# Fitting a minibinder to a Psychrobacter excisionase

This site on an excisionase from Psychrobacter poses a mixed chemical problem. Greasy side chains lie among charged residues and exposed backbone, and a binder has to cover them without leaving polar groups stranded away from water.

The target, possibly one domain of the protein: MKGIYYTTQDIKDIFQWKSSDTIKQRQKSGFLPKPDIKGRPNKWLKVKIDAIVGIDTDPEIQDKLTK

The starting minibinder, 91 residues long: SDELDAGLSEAELDQLQYDMRVRVMAAMRATIRAALLAGESEDVAKRKARREGLKVIRKSKYSRVRAYALGNLDEGVDVSLRMVKLKLAAQ

This is the structural model for those sequences.
């Protein structure tokens, strides 16, 4: 059973963003919502990110995107 | 327009911005998928998606929601293209 959160690295993998500066820019622009848990790493609820990117509840597609 | 925004809490604004993000992204992905399946280039698909995203954004009554969505529109188009391509490749 996978966790219910994506970490910062998961976000980079899903969106194919190479740097933490991109994460910051996408949060500032509002494209990426604020993390649901602030920490090291920050965490985002999977359901919120999945809705933005259009990942259905298909675990095979989700696993392929995040590893 | 500004007067409509004045009644929003920070939490309400955040939720409206998130909801708009989801709706814009869904419209753009559907547009890109249809364009790519019809054999159109990625450039054409992106242009069509941008137009459709703008149509969705303009439906909001809240100027702050429209401003945030406009500010990340092109980021949304690029992400939408990537996601559609990944889903089509996974079929």
């Amino acid at each position: 059973m996978k966790g219910i959160y994506y970490t910062t690295q998961d976000i980079k993998d899903i969106f194919q963003w190479k740097s933490s500066d991109t994460i910051k820019q996408r949060q500032k622009s509002g494209f990426l919502p604020k993390p649901d848990i602030k920490g090291r790493p920050n965490k985002w609820l999977k359901v919120k990110i999945d809705a933005i990117v259009g990942i259905d509840t298909d675990p095979e597609i989700q696993d392929k995107l995040t590893k | 327009s500004d007067e409509l925004d004045a009644g929003l809490s920070e939490a309400e604004l955040d939720q409206l911005q998130y909801d708009m993000r989801v709706r814009v992204m869904a419209a753009m992905r559907a547009t890109i998928r249809a364009a790519l399946l019809a054999g159109e280039s990625e450039d054409v698909a992106k242009r069509k998606a941008r137009r459709e995203g703008l149509k969705v954004i303009r439906k909001s009554k809240y100027s702050r929601v429209r401003a945030y969505a406009l500010g990340n529109l092109d980021e949304g188009v690029d992400v939408s293209l990537r996601m559609v391509k990944l889903k089509l490749a996974a079929q």

All structures here, and all effects on binding, are computed rather than measured. Each trial makes one change to the template, the best design so far, which initially meets the target through helices 2 and 4.

## Trial 1: Arg29Val

Binder Arg29, on helix 2, hydrogen-bonds to the backbone of target Ile52 and lies against Val53 and Gly54. Is Arg29Val a gain, a loss or neutral for binding?

A large predicted loss. The binder can no longer be placed reliably on the target, perhaps because valine lacks arginine's reach and hydrogen-bond donors.

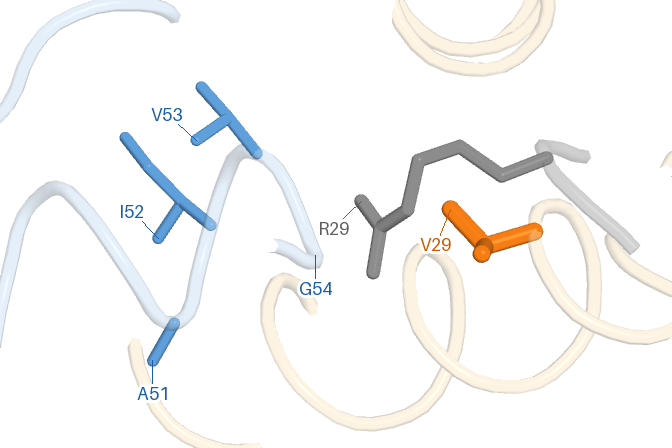
Arg29Val, with the old side chain gray, the new one orange, and target Ala51, Ile52, Val53 and Gly54 blue. In every panel, a dashed line is a polar contact in that particular model; the description keeps to bonds found in a majority of the models.

## Trial 2: Leu86Val

Binder Leu86, on helix 4, touches target Leu65. How does binding shift, if at all, with Leu86Val?

It is predicted to stay about level. Valine still reaches Leu65, so the smaller hydrophobic group seems sufficient. The template keeps leucine.

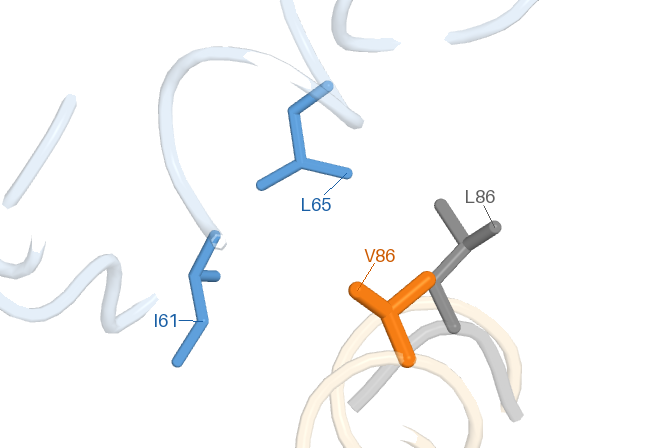
Leu86Val beside target Ile61 and Leu65.

## Trial 3: Asn72Trp

Binder Asn72, on helix 4, hydrogen-bonds to the backbone of target Ser29 and touches Phe31. Could Asn72Trp give a tighter hold?

No, the predicted hold is looser. Tryptophan covers target Ser29, Gly30 and Phe31, and binder Arg21 picks up target Pro33, but the added contact apparently cannot replace the hydrogen bond.

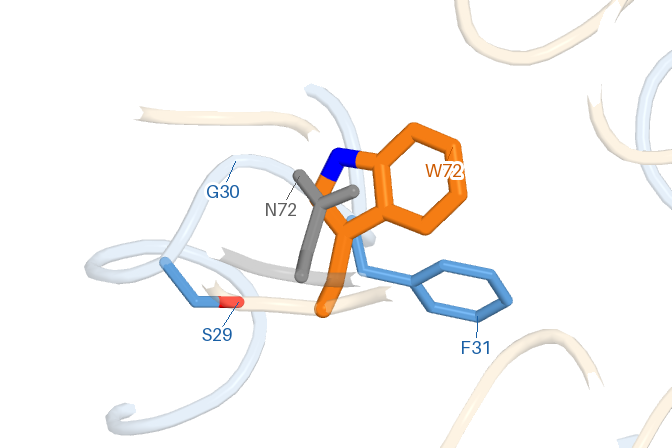
Asn72Trp beside target Ser29, Gly30 and Phe31.

## Trial 4: Arg21Gln

Binder Arg21, on helix 2, rests against target Phe31 and Ile52. Does Arg21Gln count as a gain, a loss or neither?

A large predicted gain, and the change enters the template. Glutamine keeps both contacts and hydrogen-bonds to the Phe31 backbone, while binder Asn72 gains a bond to target Ser29. A shorter, uncharged side chain probably suits this greasy patch, where burying a charge is costly.

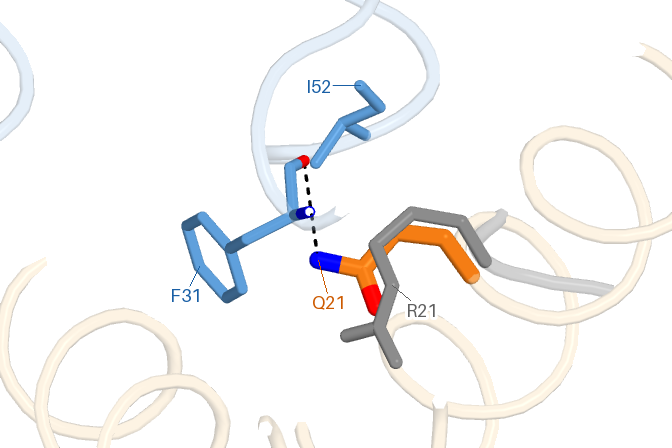
Arg21Gln beside target Phe31 and Ile52.

## Trial 5: Arg82Phe

In this template, binder Arg82 on helix 4 hydrogen-bonds to the backbone of target Ile14 and leans on Gln16. Which way, if any, does Arg82Phe move binding?

Predicted binding moves downward. The ring touches target Gln16 and Leu65, and binder Met83 and Leu86 pick up target Ile55 and Ile61, respectively. Losing the backbone bond likely outweighs this extra packing.

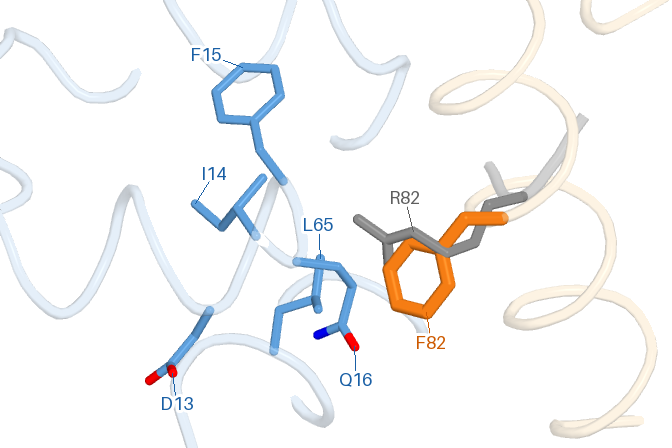
Arg82Phe with target Asp13 through Gln16 and Leu65.

## Trial 6: Arg29Ile

Binder Arg29 still bonds to the target's Ile52 backbone and runs along Val53 and Gly54. Could Arg29Ile tighten the grip?

No, the modelled grip is far looser. Isoleucine touches only Val53, and binder Gln21 loses its bond to target Phe31. Hydrophobic contact seems a poor substitute for arginine's polar tip.

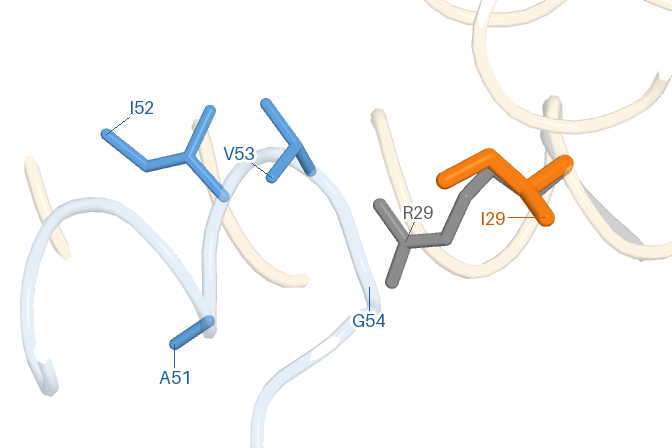
Arg29Ile with target Ala51 through Gly54.

## Trial 7: Arg82Ala

Arg82Ala trims the binder side chain that meets the target's Ile14 backbone and Gln16. Is that a gain, a loss or neutral?

A predicted loss. Alanine makes no lasting contact with the target, probably because it is too short. Binder Arg29 also loses touch with target Gly54, as does binder Tyr68 with target Ser29.

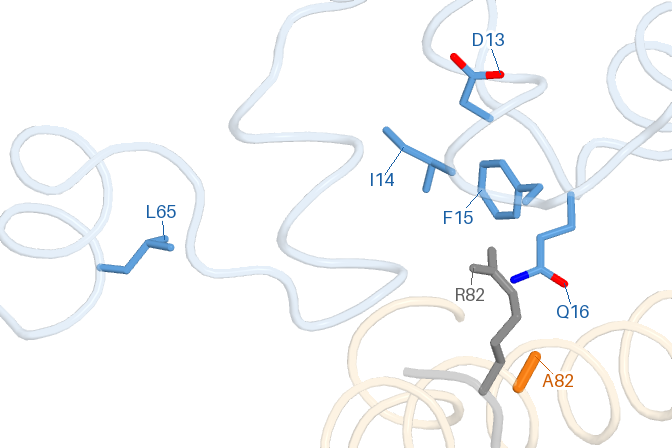
Arg82Ala with target Asp13 through Gln16 and Leu65.

## Trial 8: Val79Ile

Binder Val79, on helix 4, sits against target Phe15 and Phe31. Does binding shift with Val79Ile?

No real shift is predicted. Isoleucine meets the same rings, while binder Glu75 loses contact with target Phe31. The extra carbon appears to fit without adding much, and valine stays.

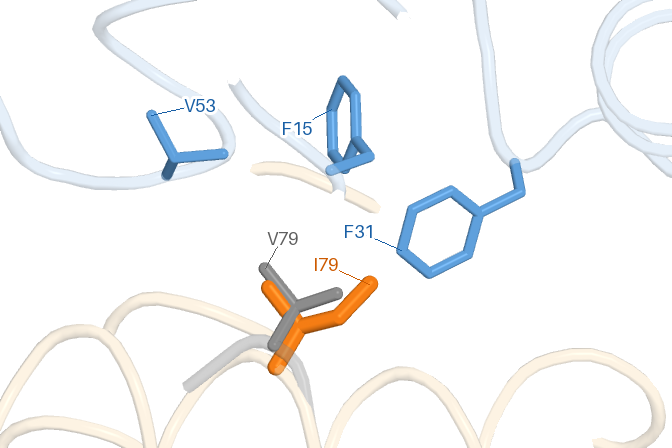
Val79Ile among target Phe15, Phe31 and Val53.

## Trial 9: Arg82Met

Arg82Met puts a flexible, neutral chain where the binder's arginine reaches the target's Ile14 backbone and Gln16. Might it hold more tightly?

No, the computed hold is looser. Methionine lies against target Phe15 and Gln16, while binder Tyr68 and Met83 lose target Ser29 and Leu65, respectively. An aromatic, a small and a flexible replacement have each fallen short, suggesting that arginine's hydrogen bonding or charge matters here.

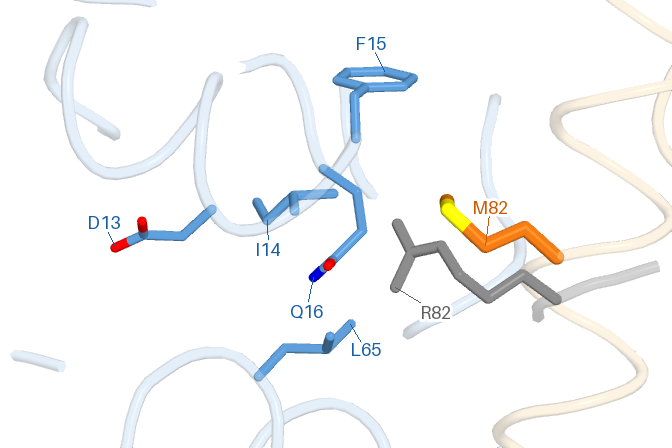
Arg82Met with target Asp13 through Gln16 and Leu65.

## Trial 10: Gln21Met

Binder Gln21 touches target Phe31 and Ile52 and bonds to the Phe31 backbone. Is Gln21Met a gain, a loss or neutral?

A loss in predicted binding. Methionine keeps only the packing against Phe31, and binder Tyr68 parts from target Ser29. Its flexible, unbranched chain may fill the space beside Ile52 poorly.

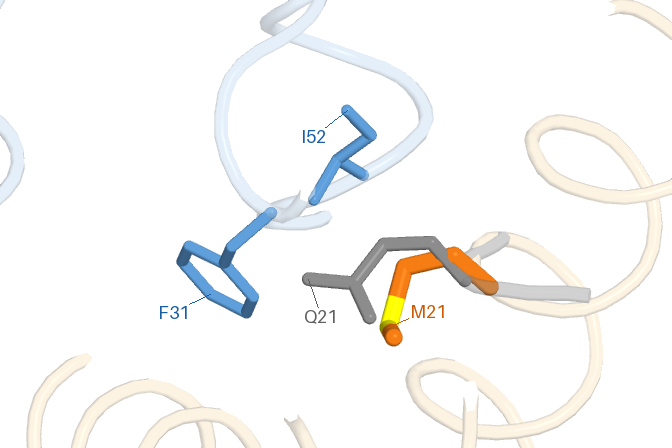
Gln21Met beside target Phe31 and Ile52.

## Trial 11: Arg29Leu

Arg29Leu replaces the binder arginine that bonds to the target's Ile52 backbone and covers Val53 and Gly54. How does binding respond?

It is predicted to fall sharply, and no dependable arrangement of the complex emerges. Like valine and isoleucine, leucine has no side-chain donor, which points to the backbone bond as a likely anchor.

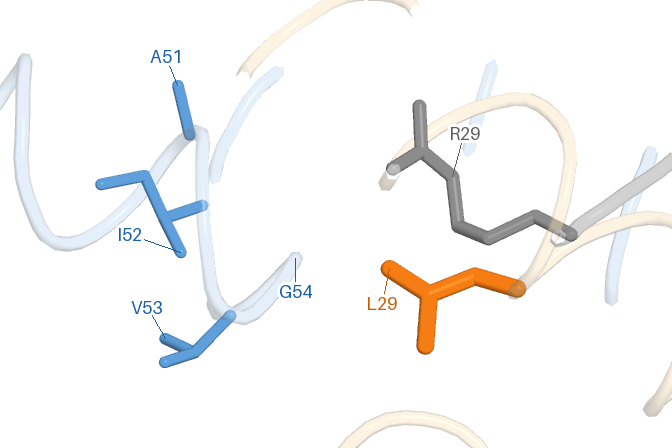
Arg29Leu with target Ala51 through Gly54.

## Trial 12: Gln21Leu

Binder Gln21 spans target Phe31 and Ile52, its amide bonded to the Phe31 backbone. Could Gln21Leu strengthen the hold?

No, the predicted hold stays similar, and glutamine remains. Leucine touches both residues without the hydrogen bond, though binder Tyr68 loses target Ser29. Set beside methionine, this suggests that fitting against both Phe31 and Ile52 matters more than the bond.

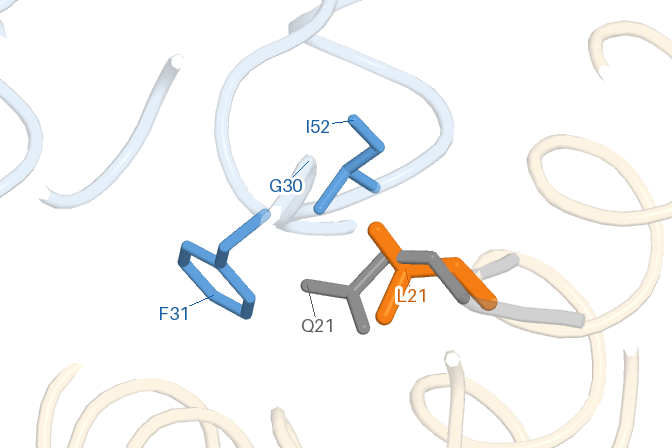
Gln21Leu beside target Gly30, Phe31 and Ile52.

## Trial 13: Asp78Arg

Binder Asp78, on helix 4, has no consistent contact with the target. Is Asp78Arg a gain, a loss or neither?

A predicted gain, which joins Gln21 in the template. Arginine hydrogen-bonds to the backbone of target Phe15, and binder Arg82 adds a bond to the backbone of target Asp13. The long side chain probably helps by offering donors to a carbonyl oxygen, which aspartate cannot do.

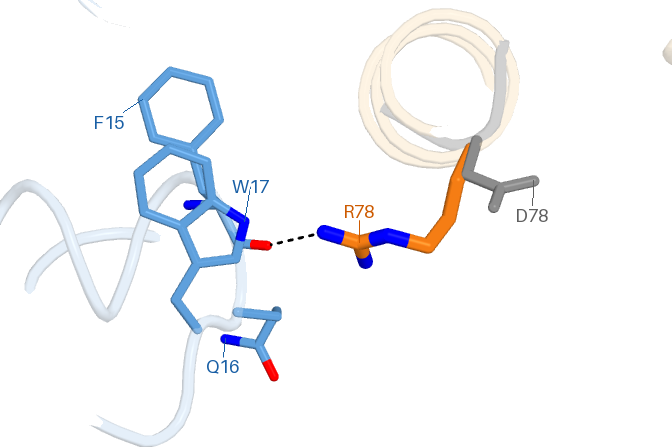
Asp78Arg beside target Phe15, Gln16 and Trp17.

## Trial 14: Glu3Leu

Binder Glu3 lies on helix 1, away from the interface. Could Glu3Leu tighten the hold?

No, the hold is expected to stay similar. Leucine does not engage the target either, which likely explains the result. The template keeps glutamate.

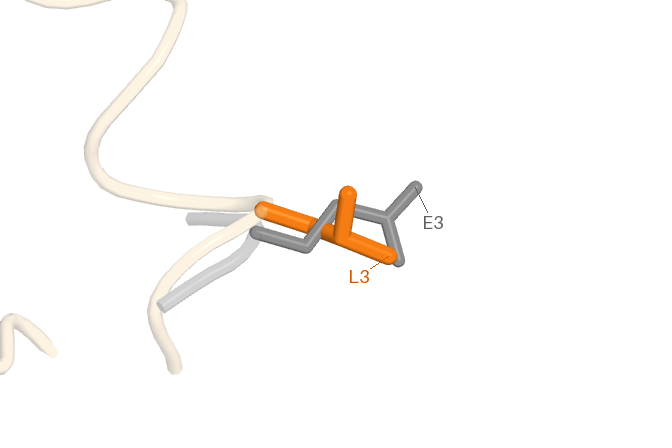
Glu3Leu, with no target residue near enough to draw.

## Trial 15: Val79Trp

Binder Val79 nestles against target Phe15 and Phe31. How does binding shift, if at all, with Val79Trp?

The predicted shift is steeply downward. Tryptophan keeps both rings, adds target Ile14 and Val53, and bonds to the Val53 backbone. Binder Tyr68 moves from target Ser29 to Gly30, and binder Arg82 bonds to target Gln16. However, binder Val22 loses target Ile52, and binder Glu75 loses its bond to target Trp17. The bulky ring may earn its contacts by disturbing the surrounding fit.

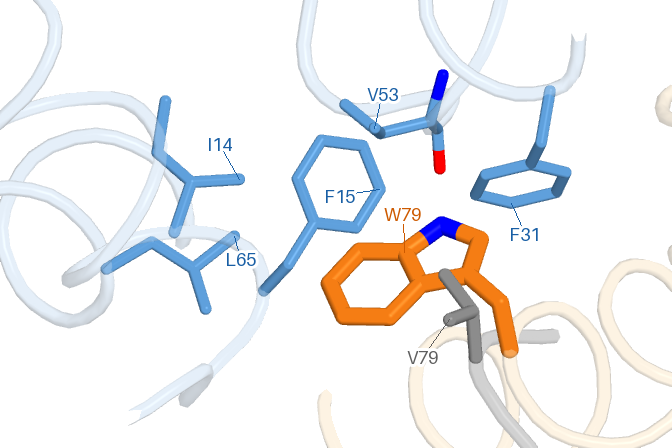
Val79Trp among target Ile14, Phe15, Phe31, Val53 and Leu65.

## Trial 16: Gln21Val

In the current template, binder Gln21 touches target Phe31 and Ile52 without a backbone hydrogen bond. Is Gln21Val a gain, a loss or neutral?

Neutral, by prediction, so glutamine stays. Valine keeps both contacts, again suggesting that a compact, uncharged group is enough. Elsewhere, binder Asn72 gains a bond to target Arg26, while binder Arg82 loses its bond to target Asp13.

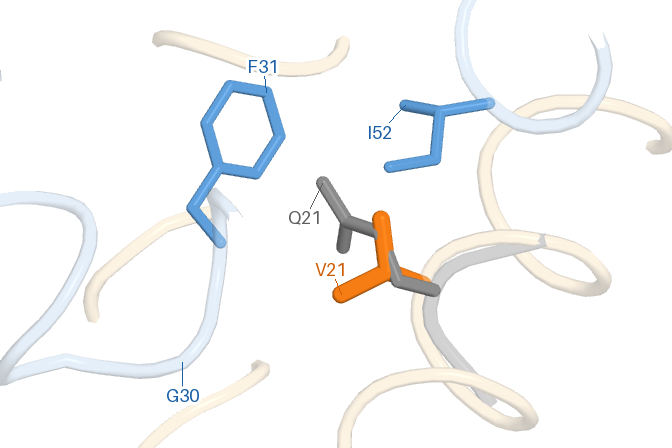
Gln21Val beside target Gly30, Phe31 and Ile52.

## Trial 17: Asn72Ser

Binder Asn72 bonds to both the backbone and side chain of target Ser29 and touches Phe31. Could Asn72Ser give a firmer hold?

No, the modelled hold is looser. Serine touches Phe31 and bonds to its backbone but gives up Ser29, and binder Arg82 loses its bond to target Asp13. As with tryptophan, the missing hydrogen bonding to Ser29 is a plausible cause.

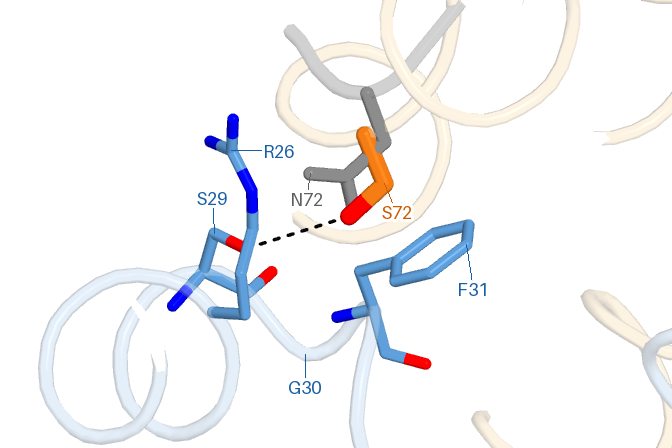
Asn72Ser with target Arg26, Ser29, Gly30 and Phe31.

## The design with Arg21Gln and Asp78Arg

The best design carries Arg21Gln and Asp78Arg. It is predicted to bind far better than the starting design, and its interface is modelled with confidence.

Its sequence: SDELDAGLSEAELDQLQYDMQVRVMAAMRATIRAALLAGESEDVAKRKARREGLKVIRKSKYSRVRAYALGNLDEGVRVSLRMVKLKLAAQ

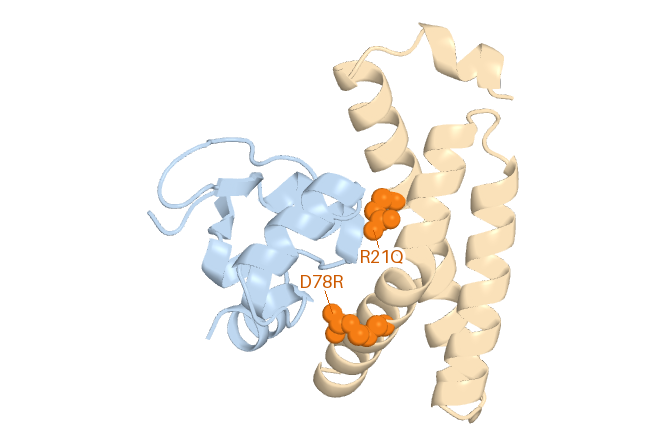
The whole complex, with the target pale blue, the binder pale orange, and the Arg21Gln and Asp78Arg side chains as orange spheres.

## What this target wants

The predictions favor a snug, uncharged center. Binder Tyr18, Gln21, Val22 and Met25 gather around target Ile52, while binder Val79 meets target Phe15 and Phe31. Binder position 21 accepts glutamine, leucine or valine and fares worse with arginine or methionine. Position 79 takes valine or isoleucine, and position 86 takes leucine or valine against target Leu65.

Around that center, they favor side chains that donate hydrogen bonds to the target's backbone: binder Arg29 to target Ile52, binder Asn72 to target Ser29, binder Arg78 to target Phe15, and binder Arg82 to target Asp13 and Ile14. Modelled salt bridges to target Arg26, Lys34 and Asp56 complete the rim, though no trial tests them directly.

The changes to avoid, on these predictions, are hydrophobic replacements for binder Arg82 and especially Arg29, serine or tryptophan at position 72, and tryptophan at position 79, where touching more of the target comes with much weaker predicted binding.